Redesigning a nanobody against a helix-turn-helix protein

The target was a helix-turn-helix domain-containing protein from Acetobacteraceae: MTASTPPRRGAPARPPAKLLTIRQTAEILSVCDKTVRRLIAAEVLRALRVGRSLRVSEADLQVYLARCREGDTHVR

The starting binder was this nanobody, numbered straight along its chain: QVQLVETGGGLVQAGGSLRLSCATSGFTFSLRRMGWYRQAPGKERELVASINVFGKATYADSVKGRFTISRDNAKNTISLEMNSLKPDDTAVYYCNINWFFDSDGSNWGQGTQVTVSS

The predicted pose of the binder on its target:
Amino acid sequence: MTASTPPRRGAPARPPAKLLTIRQTAEILSVCDKTVRRLIAAEVLRALRVGRSLRVSEADLQVYLARCREGDTHVR
Amino acid sequence: QVQLVETGGGLVQAGGSLRLSCATSGFTFSLRRMGWYRQAPGKERELVASINVFGKATYADSVKGRFTISRDNAKNTISLEMNSLKPDDTAVYYCNINWFFDSDGSNWGQGTQVTVSS
């Protein structure tokens, strides 16, 4: 069995923030895309716009999950 | 780079218990659903247990009620407590990210051997 991983690269001084699509975010949270969009619209989950697309940074997703562990926020 | 190191395997009598541990690095552990897999000689690797980012576990039918997966986000580890072991549980056990997208889940550790004697 051989393990391999594609290279991941960021800027040398500071790695770039990893951005997730709505679909990737939904899969992490085990919900549908519509639910992720609802969380963003409710300002419970931060997002940023890249062109016409919404993206969720890993840092902002970690903040959201920390709040879920404290019982403040719930996903359906 | 993703690193996954499995420990805790060994030889145990049927009915016995083992606790496996998986140390991880090279990815944002708290944002990943994780899994334990096993592979017996001549068989395909199969998912045994998974645990999502909220800590909810899912198990293969063959191990339900006997195995418990857990995660520790502070230590970037997952564990598998295996009770009531059977000879059919004999396999090399691996941990990995449990992806729906195969390209990110292709980095495997060496695994840890579990052998259950009758």

Nothing was measured at the bench; all structures and effects on binding were computed predictions.

Our first candidate made two swaps in the binder, Leu31Ile and Ser106His, and was a predicted improvement on the start. The original nanobody could not be placed reliably on the target. Now Ile31, in CDR1, nestled against the target's Glu58, Leu61, Gln62 and Leu65, along one helix, while His106, in CDR3, found no lasting partner. The branched isoleucine may have suited that partly greasy surface, though neither swap was tried alone. This design became the incumbent, the one to build on and beat.

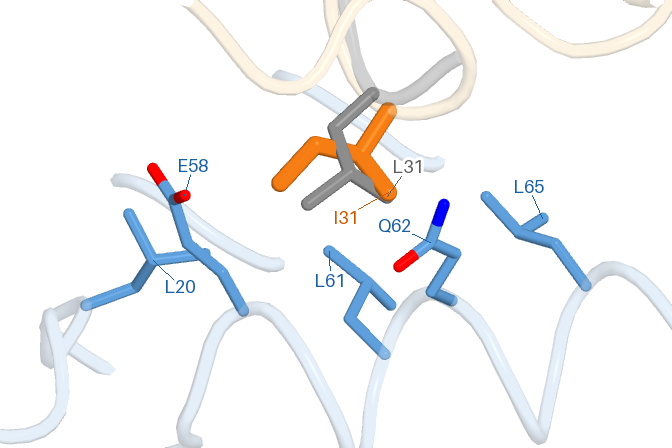
Leu31Ile is shown with the old side chain in gray, the new one in orange, and target Leu20, Glu58, Leu61, Gln62 and Leu65 in blue. These views use one predicted model apiece and draw its polar contacts as dashes; the text counts only contacts that most of the models share.

After Ser30Phe, the binder likely bound far more loosely. Its Ser30, in CDR1, had formed a hydrogen bond with target Gln62, and the variant had no dependable placement. Phenylalanine is bulky and lacks a hydroxyl, so either crowding or the lost bond could have been responsible.

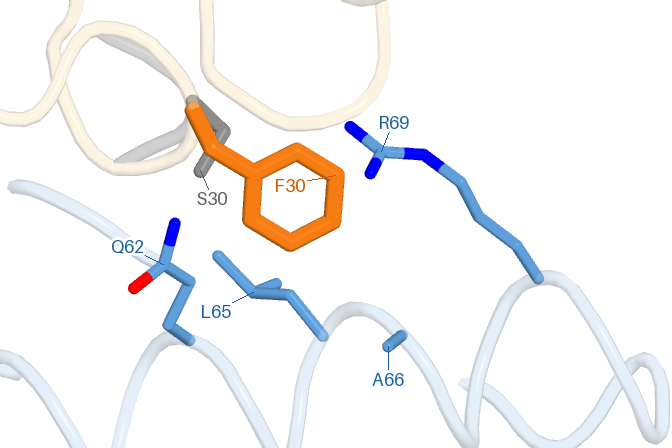
Ser30Phe is overlaid on the earlier pose, beside target Gln62, Leu65, Ala66 and Arg69.

Following Ile31Val, Arg32Tyr, Arg33His and Asn52Ser, the binder was predicted to hold the target much more weakly. Ile31 had been seated on the target helix, whereas Arg32, Arg33 and Asn52 had only grazed target Glu58, Glu27 and Ser30, respectively. No clear binding mode remained. It was tempting to blame the shorter valine, but the swaps could not be separated.

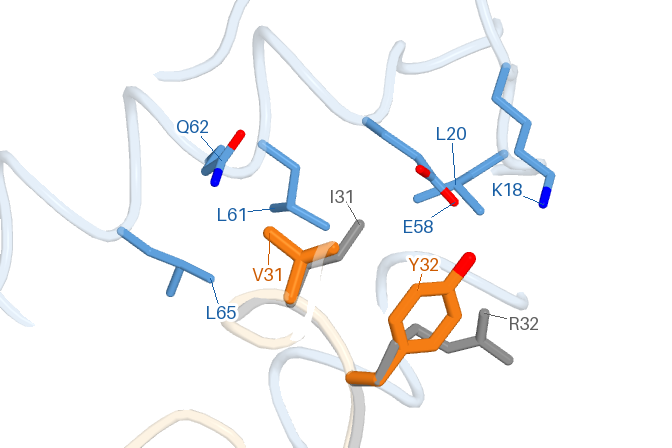
Ile31Val and Arg32Tyr are overlaid on the earlier pose, near target Glu58, Leu61, Gln62 and Leu65.

Carrying Thr28Val, Ser30Ile, Asn52Gln and Phe54His, the binder was expected to bind far worse than the incumbent. Its Thr28 and Ser30 had hydrogen-bonded to target Glu58 and Gln62, and its Phe54, in CDR2, had rested on target Leu29 and Leu65. The variant's position was uncertain, perhaps because it offered greasy groups to polar partners and a polar ring to greasy ones.

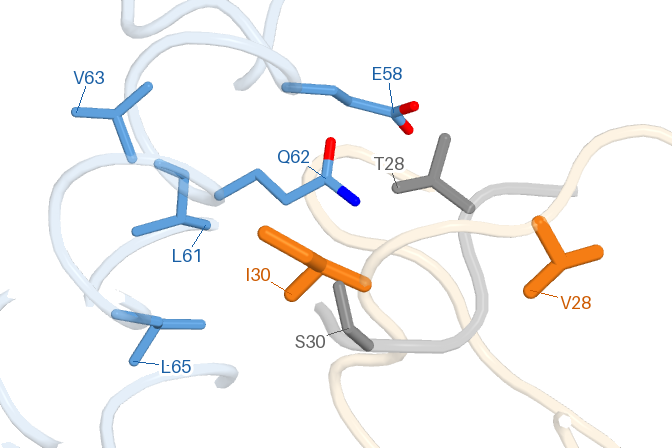
Ser30Ile and Thr28Val are overlaid on the earlier pose, near target Glu58, Leu61, Gln62 and Leu65.

So, Arg33Lys versus the incumbent: the variant was computed to bind tighter. The binder's arginine had merely brushed target Glu27, and the lysine kept the positive charge without any persistent contact. The contacts did not explain the gain, but Lys33 was carried forward.

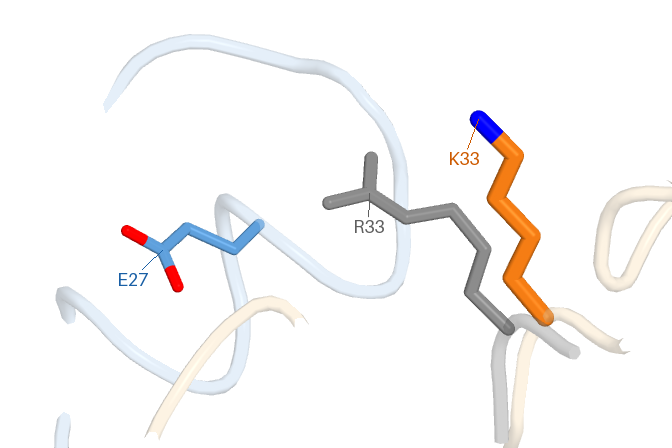
Arg33Lys is shown with target Glu27.

The next candidate, Phe54Tyr, was a large predicted regression. Phenylalanine had lain against target Leu29 and Leu65, and with just a hydroxyl added, the binder no longer settled convincingly anywhere. In this design, at least, the position appeared sensitive to small changes.

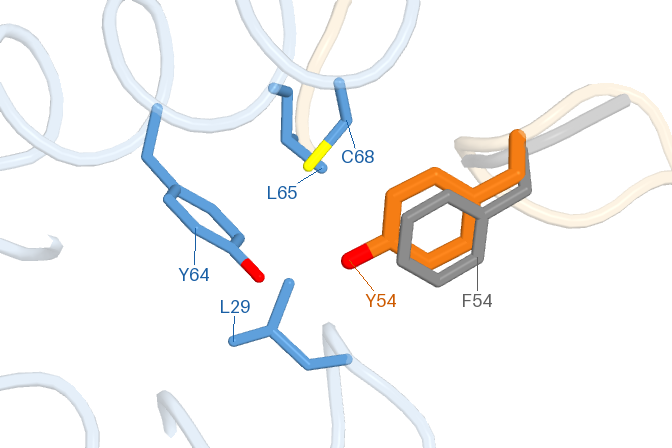
Phe54Tyr is overlaid on the earlier pose, among target Leu29, Tyr64, Leu65 and Cys68.

After Phe54His, this time alone, the binder likely held on much more loosely. The packing against target Leu29 and Leu65 gave way to an ill-defined arrangement. Histidine is smaller and more polar than phenylalanine, and presumably covered those leucines poorly.

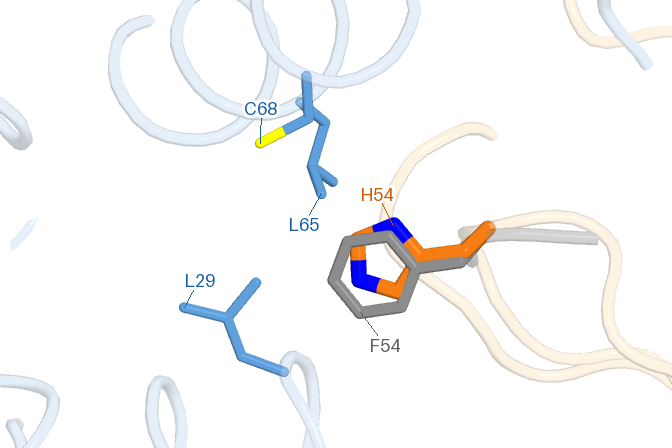
Phe54His is overlaid on the earlier pose, beside target Leu29, Leu65 and Cys68.

Following Phe54Tyr together with Gly105Asn, modelled binding was far weaker than the incumbent's. The binder's Gly105 had made no regular contact with the target, and replacing it did not rescue the tyrosine variant, which again lacked a trustworthy placement.

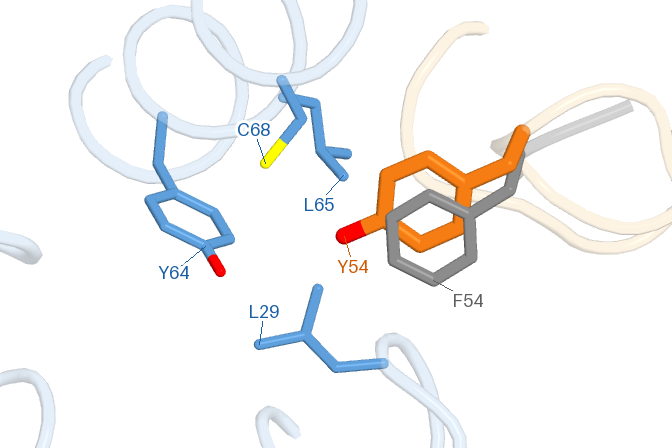
Phe54Tyr from this pair is overlaid on the earlier pose, with target Leu29, Tyr64, Leu65 and Cys68.

Carrying Phe100Leu, Phe101Ser, Asp102Gly and Ser103Glu, all in CDR3, the binder was predicted to bind far better than the incumbent. Previously, Phe100 had leaned on target Glu27, and Phe101 on target Gln24 and Ile28. Now Leu100 covered that whole helical patch. Ser101 hydrogen-bonded to target Gln24 and Glu27 through its backbone, and to Glu27 through its side chain too. Binder position 102 remained uninvolved, and 103 still only skimmed target Gln24. The loop seemed to have kept its packing while gaining polar bonds, though no single swap could claim the credit. All four were kept.

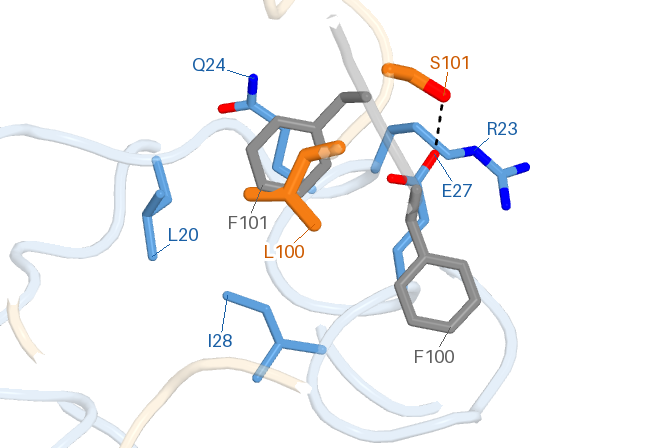
Phe101Ser and Phe100Leu are shown with target Leu20, Arg23, Gln24, Glu27 and Ile28.

So, Ser30His, Phe54Ala and Leu100Gln versus that new incumbent: the variant was computed to bind much more weakly. The binder's Ser30 had bonded to target Gln62 and, through its backbone, to Arg69. Phe54 had covered target Leu29, Leu65 and Cys68, and Leu100 the patch around target Ile28. With a contact residue altered in every CDR, no reliable complex emerged.

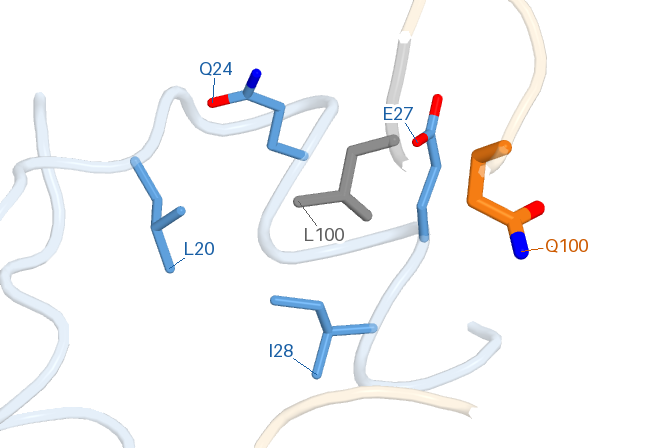
Leu100Gln is overlaid on the earlier pose, near target Leu20, Gln24, Glu27 and Ile28.

The candidate pairing Phe54Pro with Leu100Tyr was a steep regression in predicted binding. Both of those hydrophobic binder residues had pressed against the target, and without them the docking became uncertain. Proline removes the aromatic ring and constrains the backbone, while tyrosine needs more room than leucine; either might have done the damage.

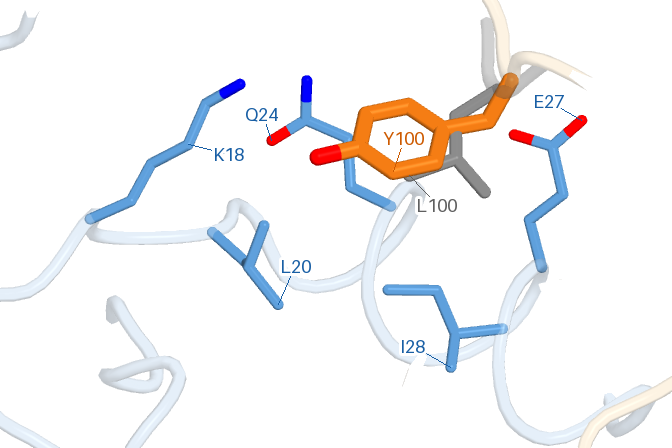
Leu100Tyr is shown with target Lys18, Leu20, Gln24, Glu27 and Ile28.

After Ser101Gly, the binder likely bound far less tightly. The serine's hydrogen bonds to target Gln24 and Glu27 vanished, and the neighbouring Leu100 lost touch with Gln24. A new salt bridge between binder Arg32 and target Glu58 did not compensate. Since even the backbone bonds went, the serine had probably helped hold the loop in shape, as a flexible glycine could not.

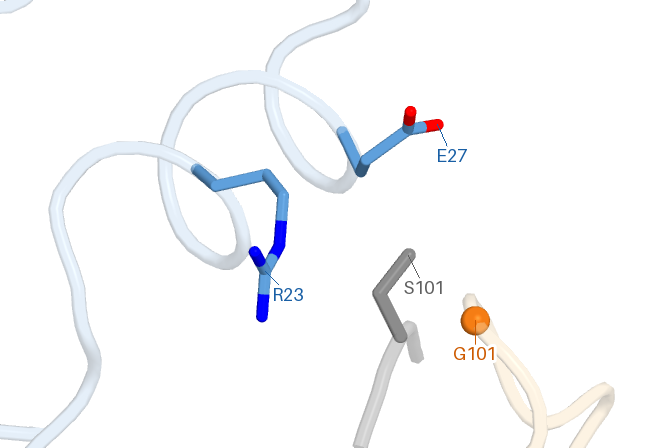
Ser101Gly is shown with target Arg23 and Glu27.

Following Ser30Thr and Leu100Lys, the binder's predicted grip was much weaker. Thr30, which still had a hydroxyl, preserved the bonds to target Gln62 and Arg69. Lys100, however, touched only target Glu27, giving up Gln24 and Ile28, and binder Ser101 lost its hydrogen bonds. That cast suspicion on the lysine, even though its charge complemented the glutamate, but it was not tested alone.

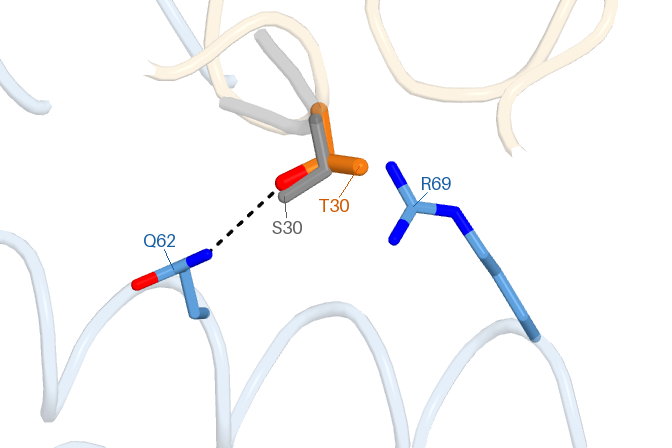
Ser30Thr is shown with target Gln62 and Arg69.

Carrying Val53Phe and Leu100Tyr, the binder was expected to bind far worse than the incumbent. Val53, in CDR2, had sat against target Ile28 and Leu65, with its backbone bonded to Arg69, and Leu100 had also touched Ile28. The variant found no convincing fit, possibly because large rings crowded a surface that compact side chains had matched.

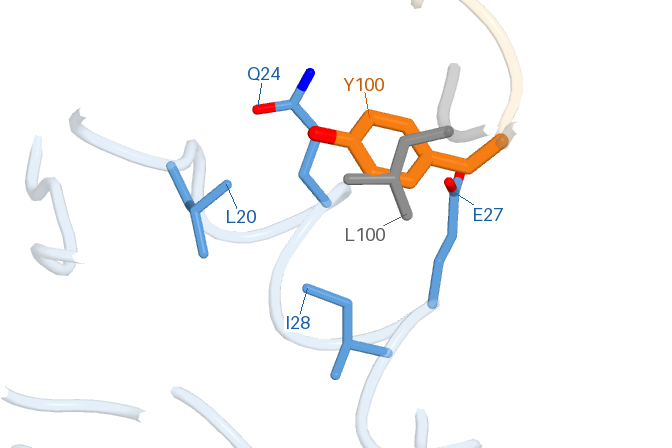
Leu100Tyr is overlaid on the earlier pose, beside target Leu20, Gln24, Glu27 and Ile28.

So, Phe54Tyr, Trp99Lys and His106Asp versus the incumbent: the variant was predicted to bind tighter, and it took over. Tyr54 stayed against target Leu29 and Leu65, let go of Cys68, and added a hydrogen bond to the backbone of Leu29. Binder positions 99 and 106 had no stable contacts before or after, and Leu100 slipped off target Glu27. Recall that tyrosine had failed twice. The remodelled CDR3 or the accompanying swaps may have let its hydroxyl find a partner, but the gain could not be assigned to tyrosine alone.

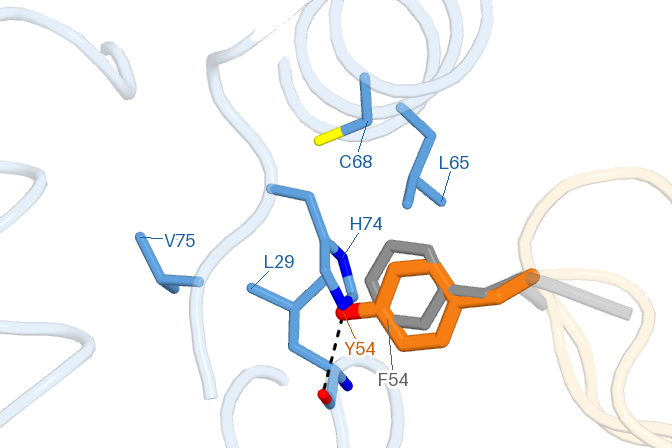
Phe54Tyr is shown with target Leu29, Leu65, Cys68, His74 and Val75.

The candidate with Val53Ser and Tyr54Lys was a large predicted step back. Ser53 bonded to the backbone of target Ile28, but gave up valine's packing on Ile28 and Leu65 and its bond to Arg69. Lys54 kept the bond to target Leu29 and the contact with Leu65, yet no longer packed against Leu29. Binder Ile31 picked up target Ile28. Hydrogen bonds, it seemed, could not replace the hydrophobic cover lost from CDR2.

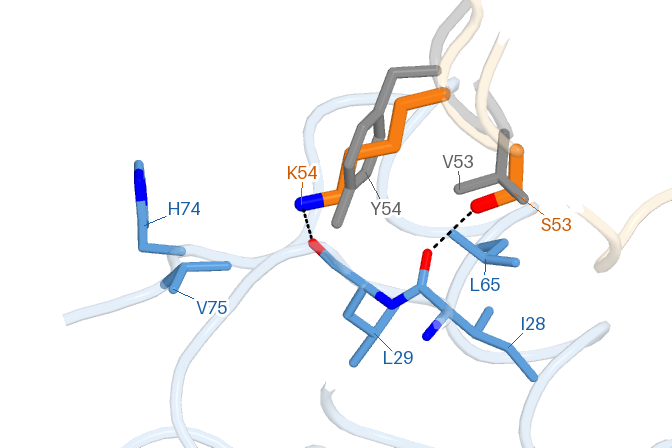
Tyr54Lys and Val53Ser are shown with target Ile28, Leu29, Leu65, His74 and Val75.

The best design overall was therefore the one that took on Phe54Tyr, Trp99Lys and His106Asp, having inherited Leu31Ile, Arg33Lys, Phe100Leu, Phe101Ser, Asp102Gly and Ser103Glu. It had a well-defined modelled interface and was predicted to bind far better than the start.

Its sequence was: QVQLVETGGGLVQAGGSLRLSCATSGFTFSIRKMGWYRQAPGKERELVASINVYGKATYADSVKGRFTISRDNAKNTISLEMNSLKPDDTAVYYCNINKLSGEDGDNWGQGTQVTVSS

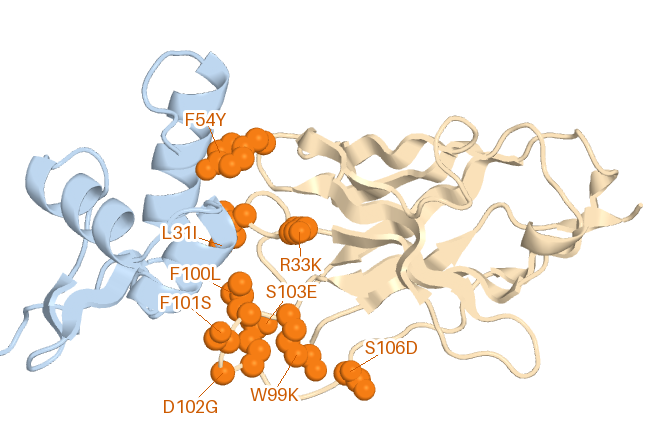
The whole final complex is shown with the target in pale blue, the binder in pale orange, and side chains that differ from the start as orange spheres.

What, then, did this target want? The predictions favored hydrophobic cover for its Ile28, Leu29, Leu61 and Leu65, with hydrogen bonds alongside. In the binder's CDR1, that meant isoleucine at 31 and small hydroxyl-bearing residues at 28 and 30, facing target Glu58 and Gln62. In CDR2, it meant a compact valine at 53 and phenylalanine or tyrosine at 54, with tyrosine succeeding only alongside an altered CDR3. In CDR3 itself, it meant leucine at 100 for packing and serine at 101 for bonding to target Gln24 and Glu27.

The predictions argued against phenylalanine at binder position 30, histidine at 54 and glycine at 101, each tested alone. Less directly, from combined swaps, they discouraged a bulky or polar residue at 53, a nonaromatic one at 54, and tyrosine, glutamine or lysine at 100.